The surface this minibinder covers on 7,8-dihydroneopterin aldolase from Gammaproteobacteria has two main parts. One is a short helix and its flanking segments, where a tryptophan and a tyrosine lie near glutamates and glutamines. The other is a loop in which an arginine leads into a run of nonpolar residues. All structures and binding changes here were computed, and none was measured at the bench.

The target sequence: MDRVRIEELAVEVVIGVYDWEREQTQPLLLDLWLETDFSAAFASDALEDALNYADIAERVRAFCEASRYQLLETLAGAVLRLLLEQYNASRAGVRIRKPRAIAPAMAVIECERGRDFLE

The starting binder, 93 residues long: SVNEEKLRVMQEVYPALYGAERALERGNERLIEKVLEFIRERKGKLPERLQKAAERLFEAAERGDMKEALEEMLRIIEEEIAKYRRIVAAENQ

Computed backbone of the complex, before any changes:
């Protein structure tokens, strides 16, 4: 199964449960992947036969930056839904790193879903 | 234990110190005050070294020049968290 990956997408997002977290953005790093079939693109060399990774990155960044979720998991689920709804992918995944959430570590969550997640 | 509680409270204060740093960089004085209040509410549950660092931070904030005190407290809290992780680990043997 073929994949498009976007790694270390930096976003500024309102995230977290503390009152002070609700009032400013924090940096998160996202890794995204979408499973799709490259066969048409292998043959055609046509842009319309491939996932537009620049468009995916911009839409995800804009979505995250407009969001105000408390939990990383909730944000992750919303991103998965966006990817599966707006792009031709059989599965999508997201990994979110929240730097400086835990000393000396960062909080990381990772999840993946197929299209049945939309049902 | 008392040491487990200190460690837990330090882990709450640690991200708030970076929150204050971001608010300072952005010139958001209202948010700085909110973050400093969050720390003040928890100061009594911190190790003594961090209680003193917090007092210096609050005094520097009143003078309008908290950057160095904030950076110092960030260095100290990392050291204290590492120290208390070892203390708590030893208690649980």
């Amino acid at each position: 199964m073929d994949r498009v990956r976007i790694e270390e997408l930096a976003v500024e997002v309102v995230i977290g449960v503390y009152d002070w977290e609700r009032e400013q953005t924090q940096p998160l790093l996202l890794d995204l992947w979408l499973e799709t079939d490259f066969s048409a693109a292998f043959a055609s060399d046509a842009l319309e036969d491939a996932l537009n990774y620049a468009d995916i990155a911009e839409r995800v960044r804009a979505f995250c930056e407009a969001s105000r979720y408390q939990l990383l998991e909730t944000l992750a689920g919303a991103v998965l839904r966006l990817l599966l709804e707006q792009y031709n992918a059989s599965r999508a995944g997201v990994r979110i790193r929240k730097p400086r959430a835990i000393a000396p570590a960062m909080a990381v969550i990772e999840c993946e879903r197929g299209r049945d997640f939309l049902e | 234990s008392v040491n487990e509680e200190k460690l837990r409270v330090m882990q709450e204060v640690y991200p708030a110190l970076y929150g204050a740093e971001r608010a300072l960089e952005r010139g958001n004085e209202r948010l700085i005050e909110k973050v400093l209040e969050f720390i003040r509410e928890r100061k009594g549950k911190l190790p003594e070294r961090l209680q003193k660092a917090a007092e210096r931070l609050f005094e520097a904030a009143e003078r309008g020049d908290m950057k160095e005190a904030l950076e110092e407290m960030l260095r100290i809290i990392e050291e204290e968290i590492a120290k208390y992780r070892r203390i708590v680990a030893a208690e649980n043997q």

Each variant was built on the best design so far, called the parent, and compared with it.

## Variant 1: Y14D

Tyr14, in the binder's first helix, rested against Arg100, Ile102 and Ala103 of the target loop. The binder was modified through Y14D, and its predicted affinity fell. The variant could not be placed reliably on the target. A short, charged aspartate was probably a poor substitute for a ring covering a partly nonpolar surface.

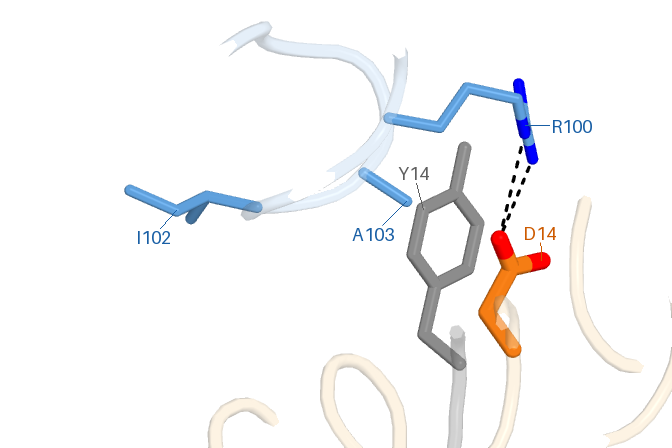
Y14D beside target Arg100, Ile102 and Ala103, with the old side chain in gray, the new one in orange and target residues in blue. Each close-up shows one of several predicted models, with close polar atoms joined by dashes; some don't hold up in repeat predictions, and the text doesn't count them.

## Variant 2: I81L

Ile81, in the binder's fourth helix, only grazed target Ala103. Introducing I81L lowered the predicted affinity. Leucine made similarly faint contact, while the hydrogen bond to the Ala103 backbone passed from binder Gln11 to binder Arg85. The altered branching may have shifted how the binder met the loop.

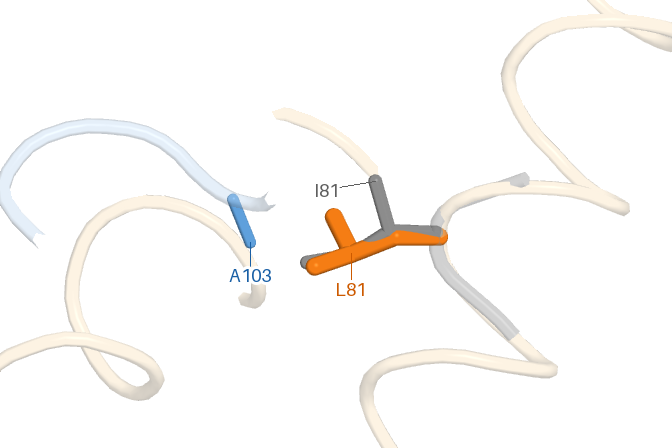
I81L next to target Ala103.

## Variant 3: A16L/F38L

Binder Ala16, in the first helix, touched target Trp20, and Phe38, in the second, lay against target Tyr18 and Trp20. For the A16L/F38L variant, predicted binding deteriorated sharply. No trustworthy bound arrangement emerged. Crowding at position 16 or loss of the ring at 38 could be responsible, but the pair did not separate these effects.

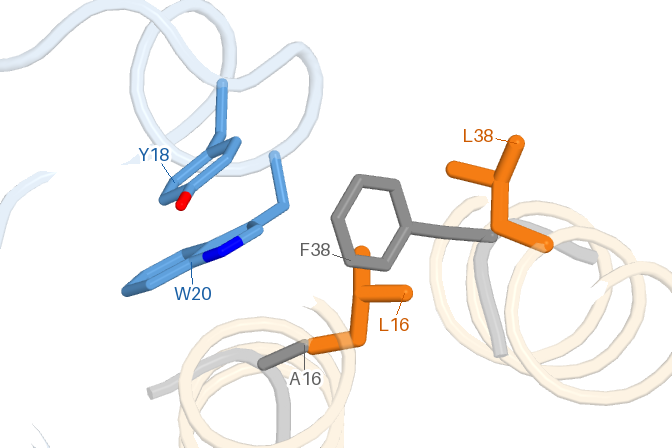
A16L and F38L with target Tyr18 and Trp20.

## Variant 4: Y18N

The binder's own Tyr18, in the first helix, leaned on target Arg100. For predicted binding, Y18N was about neutral, and the parent stayed. Asparagine still touched Arg100 and hydrogen-bonded to its side chain and backbone, while binder Glu21 gained a salt bridge to it. Polar contacts seem to have compensated for the missing ring.

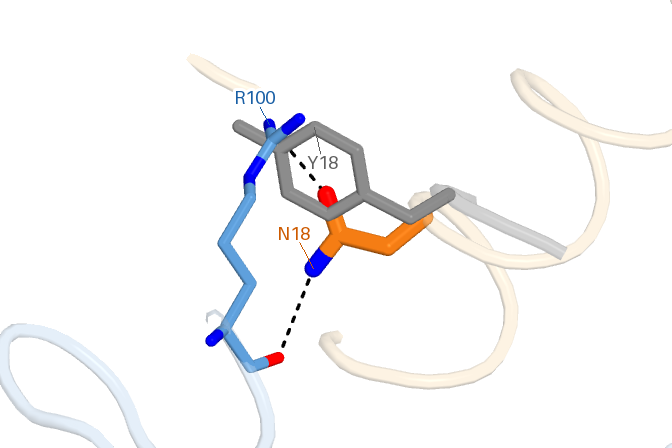
Y18N beside target Arg100.

## Variant 5: Y14F

Y14F removed the hydroxyl from the binder ring that covered target Arg100, Ile102 and Ala103. My read on the prediction: probably no real difference in affinity, and the parent was retained. Phenylalanine kept the same neighbors. Set beside Y14D, this suggests that the ring mattered more than its hydroxyl.

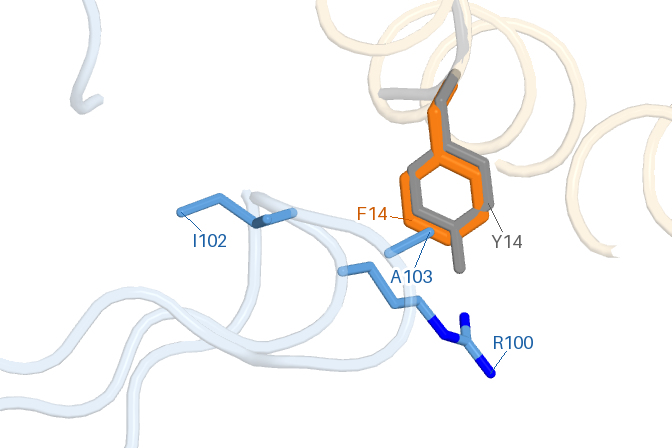
Y14F with target Arg100, Ile102 and Ala103.

## Variant 6: R22H/R26Q

In the binder's first helix, Arg22 lay against target Gln26, while Arg26 formed a salt bridge with target Glu12 and hydrogen bonds with Gln24 and Thr25. With the binder modified through R22H/R26Q, its computed affinity fell. Its position on the target became uncertain. Glutamine lacks arginine's charge and reach, so losing the Arg26 network is a plausible cause, though neither mutation was tested alone.

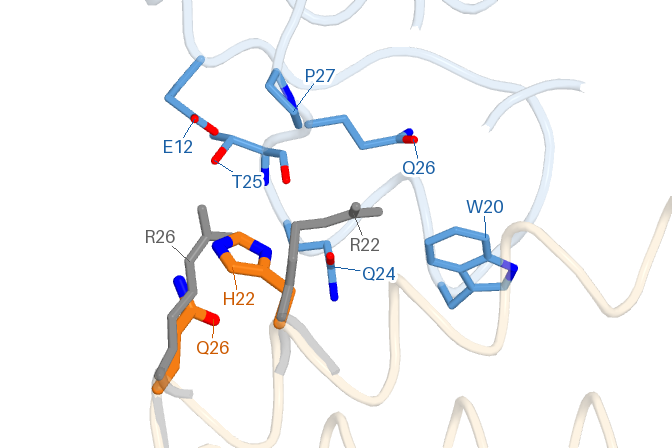
R22H and R26Q among target Glu12, Trp20, Gln24, Thr25, Gln26 and Pro27.

## Variant 7: Y18F/F38I

Binder Tyr18 contacted target Arg100, and binder Phe38 met the target's Tyr18 and Trp20. Introducing Y18F/F38I greatly lowered the predicted affinity. There was no dependable complex to inspect. Because binder position 18 had tolerated asparagine, suspicion falls mainly on F38I, although this remains an inference.

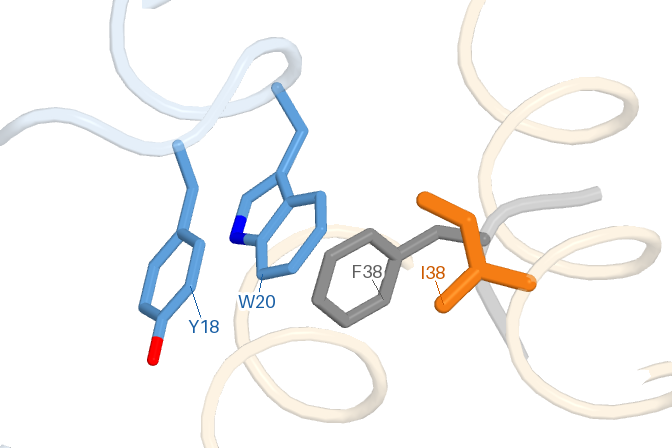
F38I beside target Tyr18 and Trp20.

## Variant 8: V35I

Val35, in the binder's second helix, sat against target Trp20. For the V35I variant, predicted binding improved, and it became the parent. Isoleucine kept the same partner. Its extra carbon probably filled the space beside the broad, nonpolar face of the tryptophan more snugly.

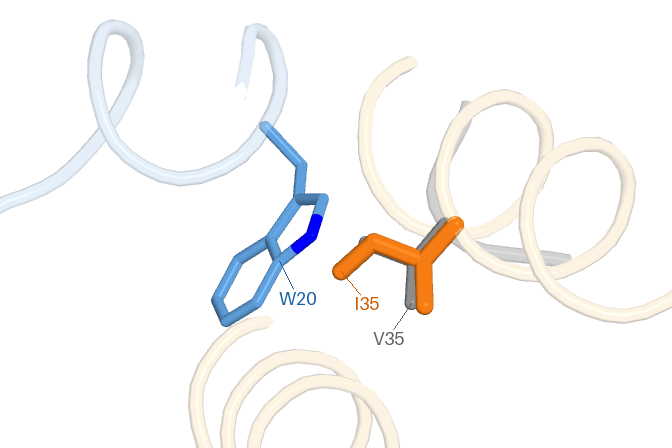
V35I next to target Trp20.

## Variant 9: R22M/L31A

In this parent, binder Arg22 only brushed target Trp20 and the stretch from Gln24 to Pro27. Binder Leu31, in the second helix, contacted target Trp20, Glu23 and Gln24. For predicted binding, R22M/L31A was beneficial, and both mutations were carried forward.

Met22 and Ala31 each settled against target Gln24. Binder Asn28 gained a hydrogen bond to the backbone of target Glu23, binder Arg30 met that same residue, and binder Tyr18 reached target Ala103. Meanwhile, binder Gln11 lost its hydrogen bond and Tyr14 left target Arg100 and Ile102. Trimming the side chains may have let the binder sit closer to the target helix, but neither mutation can take sole credit.

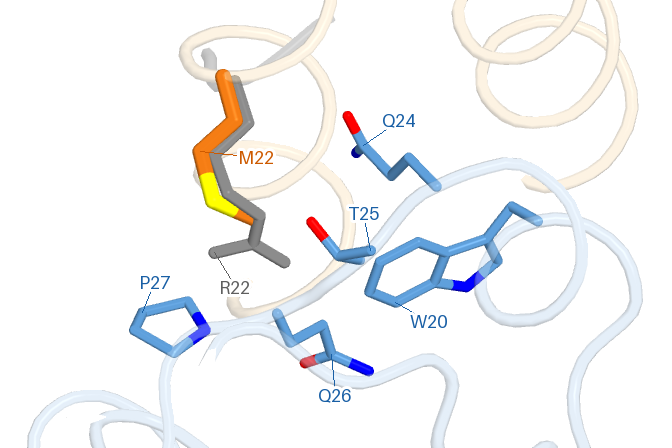
R22M with target Trp20, Gln24, Thr25, Gln26 and Pro27.

## Variant 10: F38Y

F38Y added a hydroxyl to the binder ring lying against target Tyr18 and Trp20. My read on the modelled result: probably a loss in affinity. Tyrosine kept both partners, although binder Met22 lost touch with target Gln24. The contacts do not clearly explain the loss; perhaps the polar hydroxyl was awkward to accommodate there.

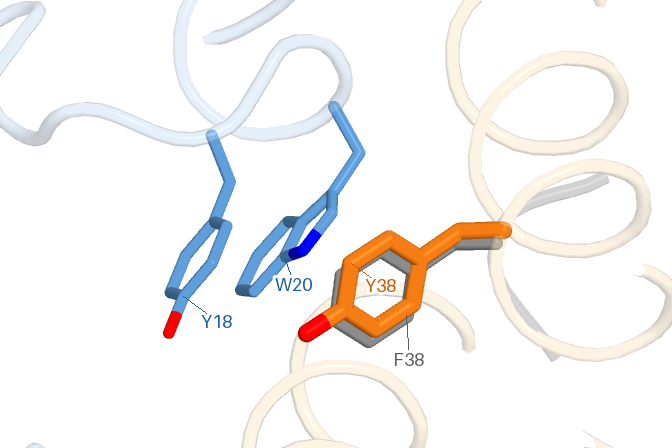
F38Y with target Tyr18 and Trp20.

## Variant 11: Y18D

Binder Tyr18 now touched target Arg100 and Ala103. The binder was altered through Y18D, and its predicted affinity held roughly steady, leaving the parent in place. Aspartate formed a salt bridge with Arg100, and binder Tyr14 regained contact with that arginine, adding a hydrogen bond. Binder Met22 moved from target Gln24 to Pro27. As with asparagine, polar interactions apparently made up for the ring.

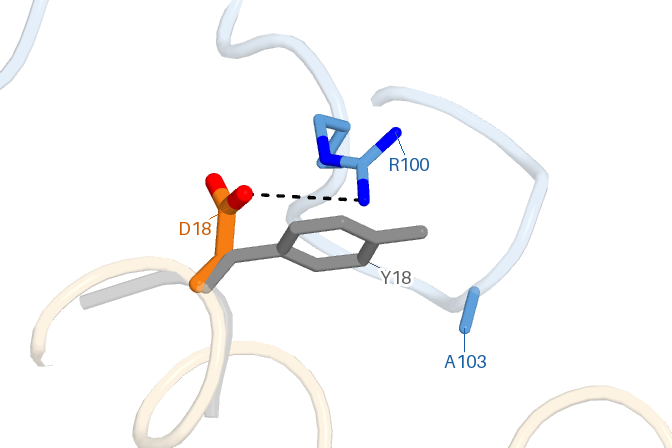
Y18D beside target Arg100 and Ala103.

## Variant 12: R85L

Arg85, in the binder's fourth helix, had no consistent contact with the target. Introducing R85L raised the predicted affinity, making this the new parent. Leucine only skimmed target Ala103 and Pro104. However, binder Gln11 recovered its hydrogen bond to the Ala103 backbone, and Tyr14 again covered target Arg100 and Ile102. Binder Tyr18 and Met22 let go of target Ala103 and Gln24, respectively. The benefit may have been indirect, with a nonpolar neighbor helping the loop seat against the first helix.

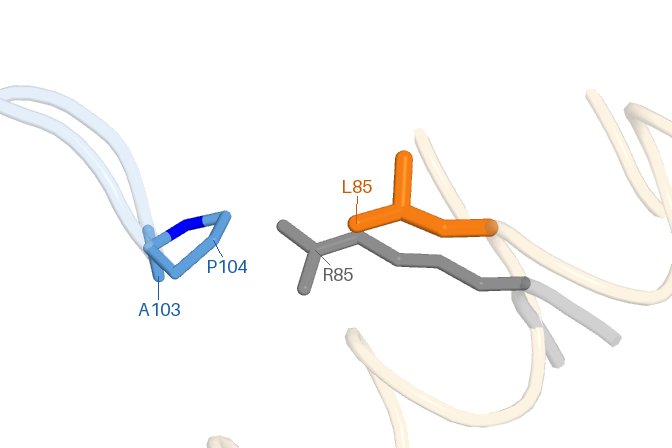
R85L near target Ala103 and Pro104.

## Variant 13: Q11K/R30E

Binder Gln11, in the first helix, hydrogen-bonded to the backbone of target Ala103, and Arg30, in the second, formed a salt bridge with target Glu23. For the Q11K/R30E variant, computed binding deteriorated severely. Lys11 found no stable partner, and Glu30 put a negative charge close to Glu23. Binder Tyr14 lost target Arg100 and Ile102, and Ile81 lost target Ala103. Charge repulsion and a loosened hold on the loop could both have contributed.

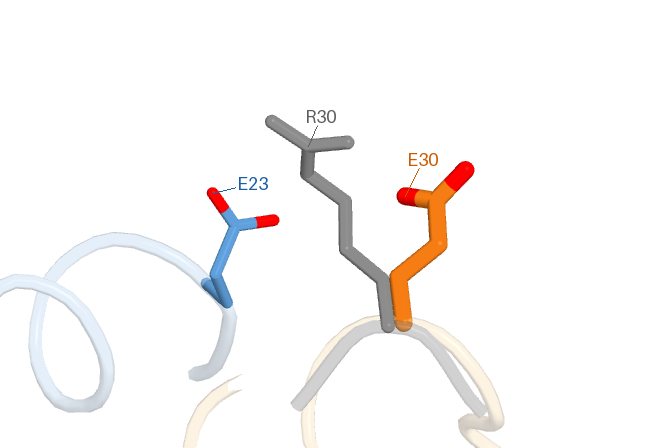
R30E beside target Glu23.

## Variant 14: A23M

Ala23, in the binder's first helix, hydrogen-bonded through its backbone to target Gln24. For predicted binding, A23M was strongly detrimental. Methionine lay against Gln24, but the hydrogen bonds to that residue from binder positions 19, 23 and 26 disappeared, as did the contact between binder Pro15 and target Trp20. The longer side chain probably wedged apart a close fit.

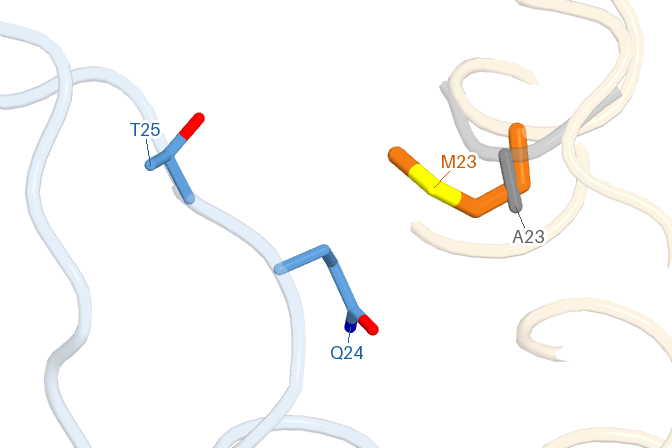
A23M with target Gln24 and Thr25.

## Variant 15: A23N

A23N put a polar side chain on the same binder position, whose backbone bonded to target Gln24. My read on this prediction: probably a large loss in affinity. Asparagine made its own hydrogen bond to Gln24, but binder Gly19 and Arg26 lost theirs, and binder Gln11 lost its bond to target Ala103. With polar and nonpolar replacements faring alike, size was the likely problem.

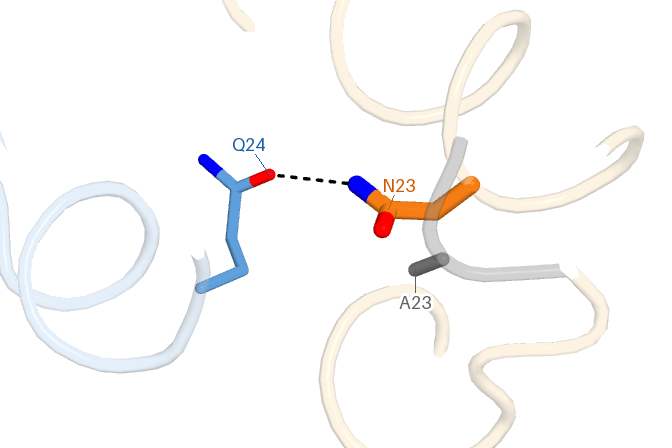
A23N next to target Gln24.

## Variant 16: F38V

Binder Phe38 still rested on target Tyr18 and Trp20. When the binder was modified through F38V, its predicted affinity fell steeply. Valine scarcely reached Trp20 and no longer met the target's Tyr18. Binder Lys34 gained contact with target Asp19 and a salt bridge to Glu23, while binder Met22 and Ala31 lost target Pro27 and Gln24, respectively. Valine was probably too short to span the aromatic patch.

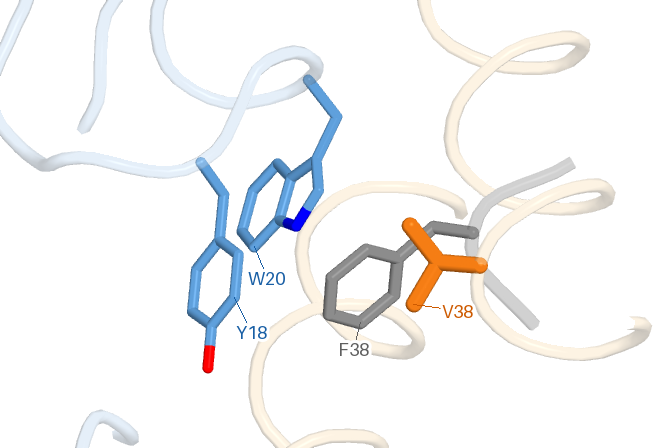
F38V beside target Tyr18 and Trp20.

## The final design and what the target wants

The best design was variant 12, which carried R22M/L31A/V35I/R85L. It was predicted to bind far better than the starting binder, and its interface was modelled with confidence.

Its sequence: SVNEEKLRVMQEVYPALYGAEMALERGNERAIEKILEFIRERKGKLPERLQKAAERLFEAAERGDMKEALEEMLRIIEEEIAKYLRIVAAENQ

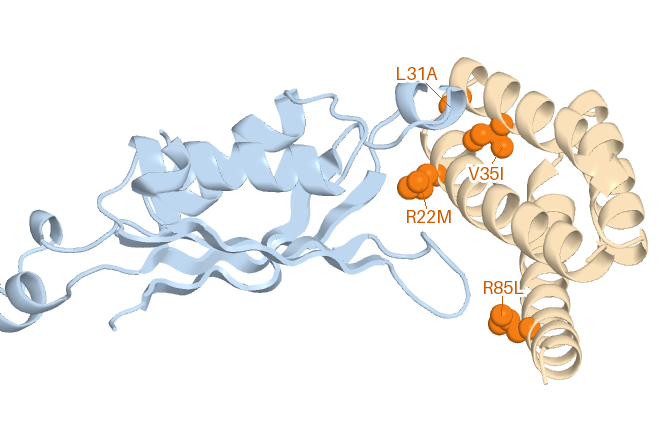
The whole final complex, with the target in pale blue, the binder in pale orange and the side chains that differ from the start as orange spheres.

The predictions favor a close nonpolar fit around target Trp20, supplied by binder Pro15, Ala16, Ile35 and Phe38. Isoleucine did better than valine at 35. Phenylalanine looks best at 38, since every variant that replaced it did worse, even with tyrosine.

Around target Gln24, they favor a small residue at binder position 23, leaving room for hydrogen bonds from the binder's Gly19 and Ala23 backbones and from Arg26. Binder Met22 and Ala31 helped as a pair. Arginines at binder positions 26 and 30 complement target Glu12 and Glu23, though each was changed only alongside another mutation.

At the target loop, the predictions favor an aromatic ring at binder position 14, a hydrogen bond from Gln11, isoleucine at 81 and leucine over arginine at 85. Binder position 18 is more forgiving, accepting tyrosine, asparagine or aspartate beside target Arg100. The changes they argue against are added bulk at binder position 23, aspartate at 14, any of the tested replacements for Phe38 and, probably, a negative charge facing target Glu23.